# A minibinder for a BetI-type repressor domain

Target, the BetI-type transcriptional repressor C-terminal domain-containing protein from Kitasatospora: MDHMRSWYRRRDTTLGSWLSLRTELWLYGLRDPELLPMLADRERRSRAALTQALEQGFAARSVAPPAPVEFLALVVHALGDGLSIQRVISPEDSDIDTVANAVELLMRSWSALARNPGPTDEAPRPSPGRPTAEGRTPPTEKPEKNP

Starting binder, 94 residues: MSKLELAYRFMQRIKKYLENFDDPISKKILKKVRKILRLIKKALEDDDGDDEDEEELEEAISDLYKFLLDNGSDPDDDFIILVVEFLYKKVFRR

Backbone model:
Amino acid sequence: MDHMRSWYRRRDTTLGSWLSLRTELWLYGLRDPELLPMLADRERRSRAALTQALEQGFAARSVAPPAPVEFLALVVHALGDGLSIQRVISPEDSDIDTVANAVELLMRSWSALARNPGPTDEAPRPSPGRPTAEGRTPPTEKPEKNP
Amino acid sequence: MSKLELAYRFMQRIKKYLENFDDPISKKILKKVRKILRLIKKALEDDDGDDEDEEELEEAISDLYKFLLDNGSDPDDDFIILVVEFLYKKVFRR
Repeated sequence: MDHMRSWYRRRDTTLGSWLSLRTELWLYGLRDPELLPMLADRERRSRAALTQALEQGFAARSVAPPAPVEFLALVVHALGDGLSIQRVISPEDSDIDTVANAVELLMRSWSALARNPGPTDEAPRPSPGRPTAEGRTPPTEKPEKNP
Repeated sequence: MSKLELAYRFMQRIKKYLENFDDPISKKILKKVRKILRLIKKALEDDDGDDEDEEELEEAISDLYKFLLDNGSDPDDDFIILVVEFLYKKVFRR
């Protein structure tokens, strides 16, 4: 979260230029069947970093994620894009911290949901065994040891 | 617009974007982008199809790509990587 806030603060005055560049490249990719898979792959790689950050955030809060973390990363990624567009189009409706604050709100909400899951018991026939209910975080993928 | 002219246009806009930042990694990326721009401009102005010029351009793009993969983890770096991959696919068949 601090990295996201710092990134948006450093880029606030250039955000329109960045979005313009990205949107133009997206238009070329949407119109070219050879480029669209490359766009999708690059977007998945960008979301992988968000996935790792979200996994660490839930672990730091000692809660299991309330949904698959790859999906939560997709939501965060899409929210960042949408709020950035709104920041440029309607700057009076947001501030430099809007994306980071929205993501913090989501993390708090998702953590609260994880702490208070819906009703769960073993009476139902489909048999949710509580003993294996999410065990203690099976070993997850290791972070890359990149430079 | 030719593929090389498209590449020139995107690389120019990336240069202008990076000129807003002065951290060491952004400066190194900007230097490599400037070299690529000189090589693309040379290729656009001199229509000989010289194999040495194409090799030099491809090497400069590969150098930027490797630098980004080794050092970049910023969303700006991801966008530049995508542009480089586009250049490989559409210009050099990589």

The site is mostly helical. On the target, Trp18, Leu21, Leu25, Tyr28, Leu35 and Met38 provide hydrophobic surface among the charges of Arg11, Glu24, Asp32 and Arg42. The binder approaches with helices 1 and 4 and nearby loops.

All structures and binding effects here are inferred by computation, not observed. Each design modifies the working design, the best so far, and is compared with it. Substitutions always belong to the binder.

## Helix 1, helix 4 and their loops

The first design is p.Leu6Phe/p.Asp74Glu/p.Glu85Ser/p.Phe86Asn. Leu6 and Phe86 rest on target Tyr28 and Leu35 respectively, Glu85 grazes the site, and loop residue Asp74 bonds to target Trp7, Arg10 and Arg11. The variant is predicted to underperform the start. Phe6, Ser85 and Asn86 find contacts, but Glu74 forms no salt bridges, suggesting that the carboxylate's reach matters as well as its charge.

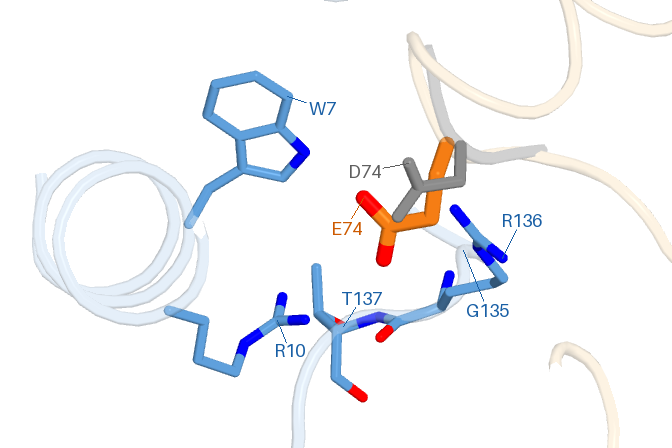
p.Asp74Glu near target Trp7 and Arg10, with the old binder overlaid on the new pose (old side chain gray, new orange, target blue). The close-ups each come from a single predicted structure, whose polar contacts are dashed; a bond that most other predictions lack is treated as absent in the text.

In p.Leu6Val/p.Phe21Ile, the outgoing residues touch target Tyr28 and Arg11 respectively. Together, the substitutions improve predicted affinity and are carried forward. Val6 keeps its partner, while Ile21 adds target Thr14. Compact, branched side chains may suit these edges of the site.

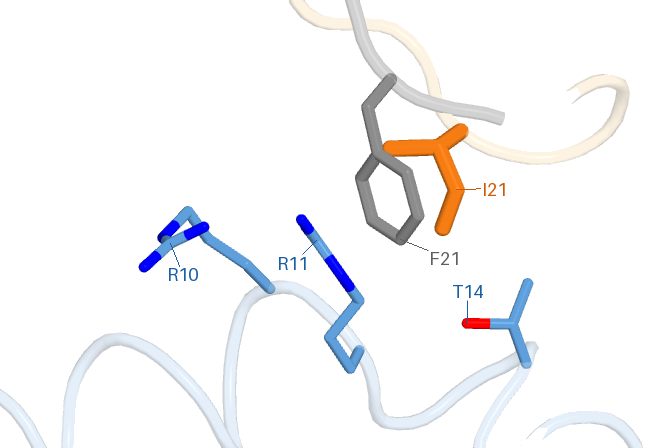
p.Phe21Ile beside target Arg10, Arg11 and Thr14.

Next comes p.Ile21Val/p.Phe79Trp/p.Leu82Ala/p.Glu85Asp. Ile21 meets target Arg11 and Thr14, Phe79 and Leu82 share target Leu25, and Glu85 pairs with target Arg42 and Arg45. The prediction: a much worse binder. Val21 disengages, Asp85 loses both salt bridges, and Trp79 shifts toward target Trp18. Ala82 gives up target Leu25, Met38 and Leu39, probably leaving a hydrophobic gap.

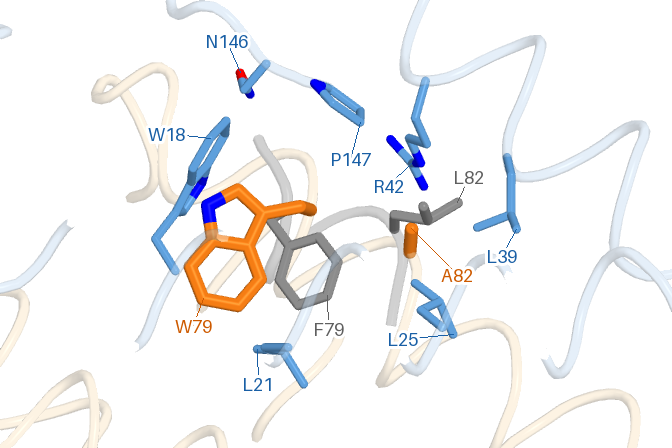
p.Phe79Trp/p.Leu82Ala among target Trp18, Leu21, Leu25, Leu39 and Arg42.

The p.Val6Asn/p.Lys89Met variant replaces residues lying on target Tyr28 and Met38 respectively. The computed verdict is detrimental. Met89 adds target Leu35, but Asn6 only brushes the tyrosine, plausibly because a small amide covers an aromatic ring poorly.

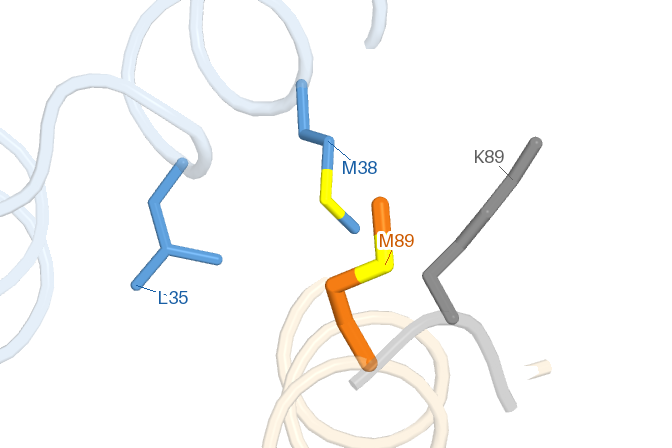
p.Lys89Met beside target Leu35 and Met38.

With p.Tyr17Phe/p.Asp74Ser/p.Glu85Pro/p.Phe86Tyr, Tyr17 starts against target Thr14, Ser17 and Trp18, the two acids pair with target arginines, and Phe86 touches target Leu35. Predicted binding goes down sharply. No reliable pose emerges, so contacts cannot explain the result, though removing two acids and placing proline inside helix 4 are plausible costs.

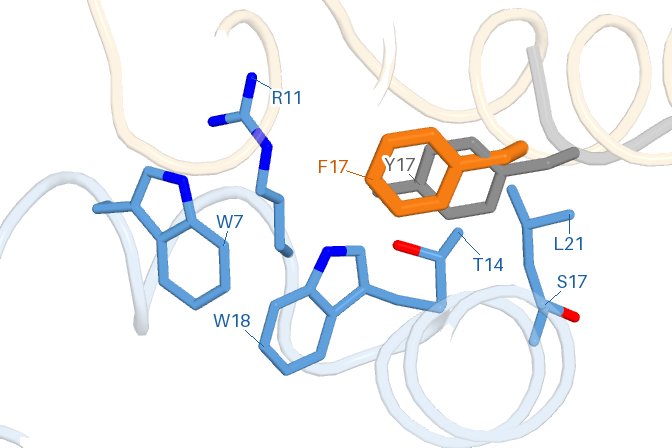
p.Tyr17Phe with target Thr14, Ser17 and Trp18.

## Charged partners around the hydrophobic surface

In p.Arg13Leu/p.Pro75Asp/p.Asp76Arg/p.Lys89Ile, Arg13 initially bonds to target Ser20 and Glu24, Pro75 touches target Trp7, Asp76 pairs with target Arg11, and Lys89 meets target Met38. This binder is predicted to outperform the working design and replaces it. Leu13 lies across target Ser20, Leu21 and Glu24, Ile89 adds target Leu35, and Asp75 gains a salt bridge and backbone hydrogen bond with target Arg42. Arg76 has no stable partner. Better hydrophobic cover and the new ion pair may outweigh the lost bridges.

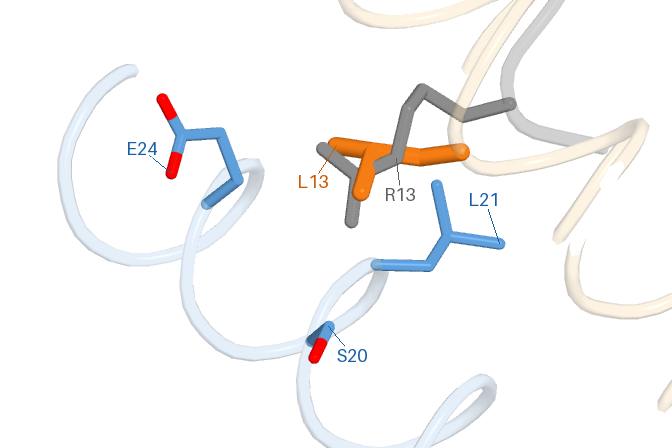
p.Arg13Leu against target Ser20, Leu21 and Glu24.

Before p.Arg9Trp/p.Ile14Val/p.Asn20Ile/p.Arg94Lys, Arg9 and Arg94 pair with target Glu24 and Glu34 respectively, Ile14 touches target Leu21, and Asn20 skims target Thr14. The substitutions compromise modelled affinity. Trp9 and Ile20 add packing, but Val14 and Lys94 disengage. The extra surface apparently cannot repay two salt bridges and a hydrophobic contact.

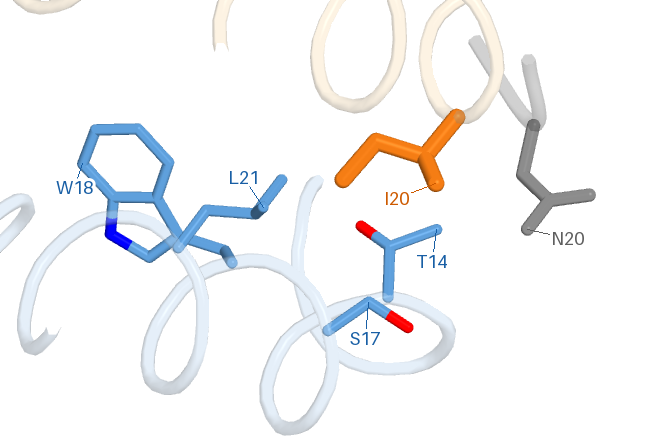
p.Asn20Ile near target Thr14 and Ser17.

The design p.Asp78Leu/p.Phe86Leu/p.Lys90Asp/p.Arg94Phe alters Asp78 on target Arg42, Phe86 on target Leu25, Tyr28 and Leu35, and the salt bridges from Lys90 and Arg94 to target Asp32 and Glu34. The forecast: a far worse binder. Leu78 and Phe94 contribute little contact, and Leu86 trades target Tyr28 for Met38. Asp90 hydrogen-bonds to that tyrosine but sits near target Asp32, where repulsion probably replaces attraction.

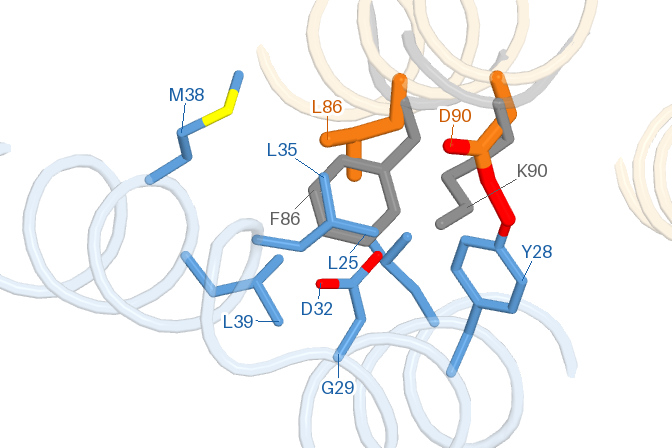
p.Phe86Leu/p.Lys90Asp near target Tyr28, Asp32 and Leu35.

The p.Ile14Val/p.Ile89Arg variant changes two isoleucines, one on target Leu21 and the other on target Leu35 and Met38. The predicted effect is harmful. Val14 keeps its contact this time, while Arg89 merely grazes target Glu34 and Met38. A charged group seems a poor replacement for aliphatic cover here.

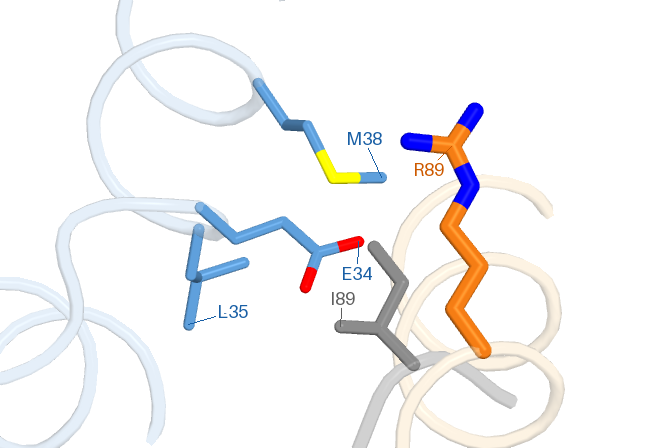
p.Ile89Arg near target Glu34, Leu35 and Met38.

In p.Asp75Met/p.Arg94Met, both outgoing residues form salt bridges, to target Arg42 and Glu34 respectively. Expected binding goes down. Met75 moves to target Ala49 and Met94 has no lasting contact. Although binder Glu85 picks up target Arg42, this apparently does not compensate for the two lost pairs.

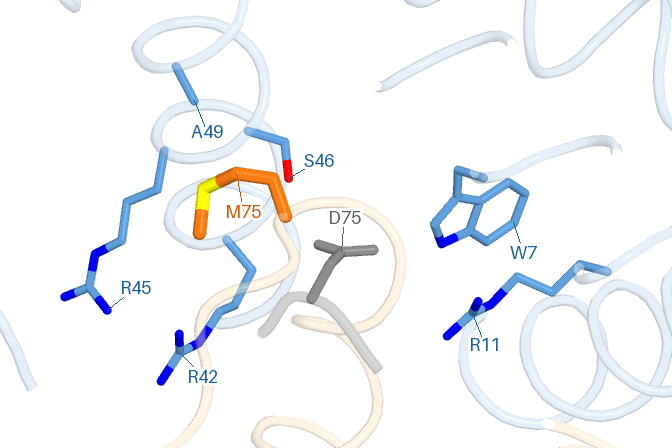
p.Asp75Met near target Arg42, Ser46 and Ala49.

## The surface from target Trp18 to Met38

The design p.Phe10Met/p.Phe86Asn removes two rings that both touch target Leu25 and Tyr28. It is predicted to underperform the working design by a wide margin. Met10 retains those partners but loses target Glu24, while Asn86 reaches only target Leu35 and Met38. This patch probably needs broad nonpolar faces.

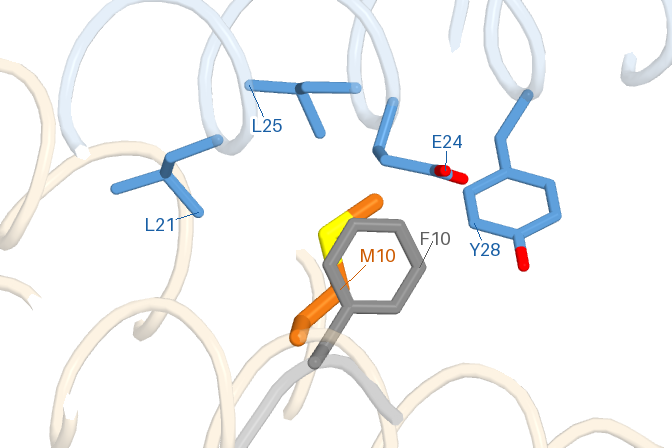
p.Phe10Met among target Leu21, Glu24, Leu25 and Tyr28.

Within helix 4, p.Phe79Thr/p.Val83Ile changes Phe79, on target Leu21, Arg22 and Leu25, and Val83, on target Leu25. The pair improves computed affinity and is retained. Thr79 touches target Trp18, as binder Arg76 now does, and Ile83 spans both leucines. Binder Asp75 gains bonds to target Arg22 and Ser46. Shifting bulk one turn along the helix may let it seat better, consistent with the poor showing of the Trp79 design.

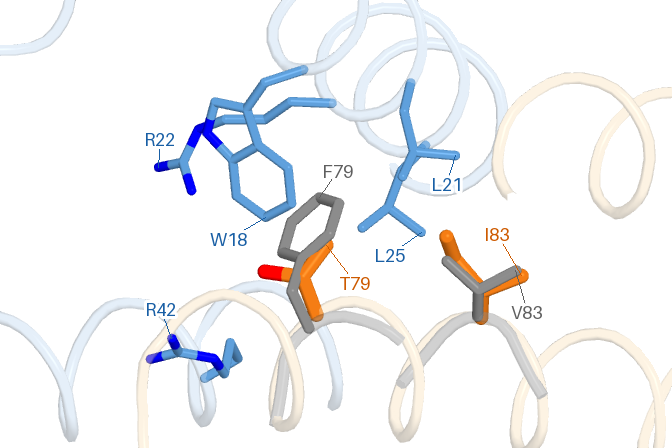
p.Phe79Thr/p.Val83Ile against target Trp18, Leu21 and Leu25.

In p.Tyr17Ile/p.Arg76Asp/p.Asp78Val/p.Phe86Leu, Tyr17 and Arg76 start on target Trp18, Asp78 on target Arg42, and Phe86 across target Leu25, Tyr28, Gly29, Leu35 and Met38. The prediction: a much weaker binder. Asp76 regains target Arg11, but Ile17 trades target Thr14 for Leu21, Val78 leaves target Arg42, and Leu86 keeps only target Leu35 and Met38. Loss of aromatic surface is a likely contributor.

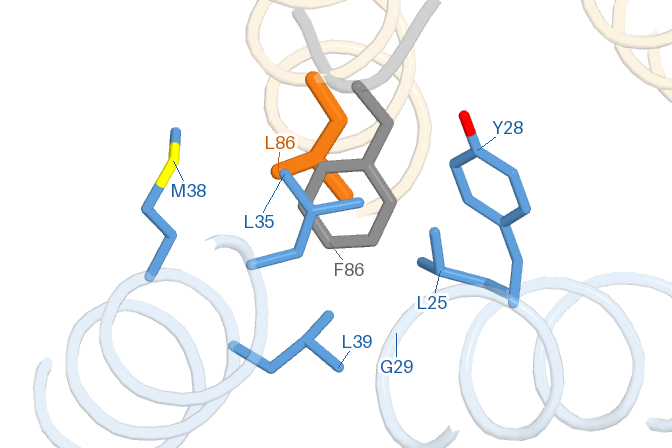
p.Phe86Leu beside target Leu25, Tyr28, Leu35 and Met38.

The p.Val6Lys/p.Arg9Ile variant changes Val6, on target Tyr28, and Arg9, paired with target Glu24. The modelled verdict is unfavorable. Both replacements touch the same partners, but Ile9 cannot form a salt bridge, and binder Asp75 loses target Arg22. As with Trp9, packing seems not to replace charge pairing.

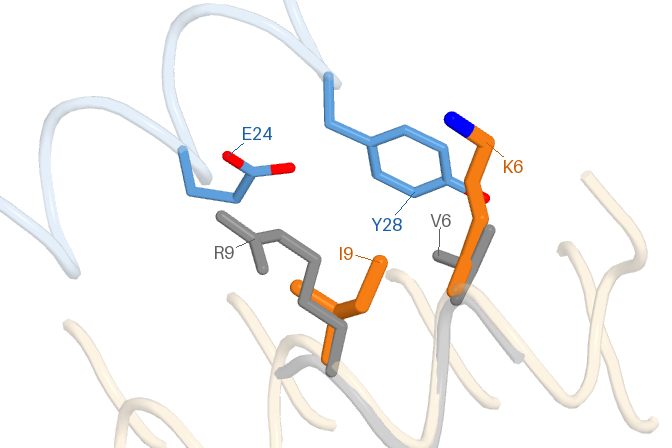
p.Val6Lys/p.Arg9Ile facing target Glu24 and Tyr28.

In p.Met11Thr/p.Asp78Gln/p.Phe86Trp/p.Arg93Gln, Met11 has no regular partner, Asp78 touches target Arg42, Phe86 covers the patch around target Tyr28, and Arg93 pairs with target Glu34. Predicted binding goes up, and the substitutions are kept. The pose shifts: Trp86 lies on target Tyr28, Leu35 and Met38, Gln78 stays on target Arg42, and Thr11 and Gln93 remain unengaged. Binder Phe10 gains target Leu21, and binder Asp74 hydrogen-bonds to target Trp7. The indole may favor this seating, but its contribution is not isolated.

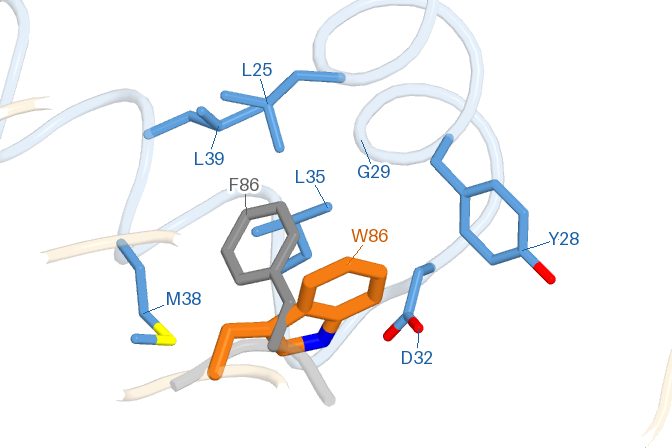
p.Phe86Trp against target Tyr28, Leu35 and Met38.

## What the target asks of a binder

This last design is the best overall, with a confidently modelled interface and far better predicted binding than the start.

Final sequence: MSKLEVAYRFTQLIKKYLENIDDPISKKILKKVRKILRLIKKALEDDDGDDEDEEELEEAISDLYKFLLDNGSDDRDQTIILIVEWLYIKVFQR

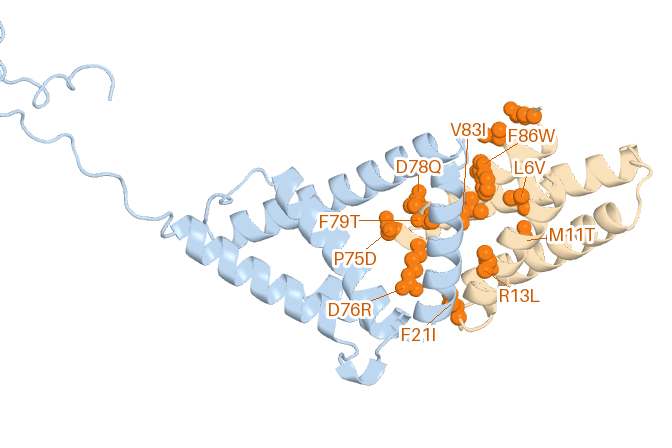
The final complex, with the target pale blue, the binder pale orange and side chains that differ from the start as orange spheres.

Because substitutions always come in groups, individual preferences are inferences. The predictions favor a hydrophobic center, with binder Phe10, Leu13, Ile14, Leu82 and Ile83 covering the surface around target Leu21 and Leu25. They favor a large aromatic at binder position 86, preferably tryptophan, and compact valine at 6, both against target Tyr28. Around target Trp18, binder Tyr17, Arg76 and a small Thr79 fit well, with Ile21 on nearby target Thr14.

At the rim, they favor matched charges: binder Arg9 with target Glu24, Asp74 with target Arg11, Asp75 with target Arg42, and Lys90 with target Asp32. Binder Ile89 and Arg94 are also worth keeping, although neither holds a steady contact in the final pose.

The predictions argue against shrinking binder residues 14 or 82, putting leucine or asparagine at 86, introducing proline at 85, placing an acid beside target Asp32, or swapping these rim charges for hydrophobic side chains.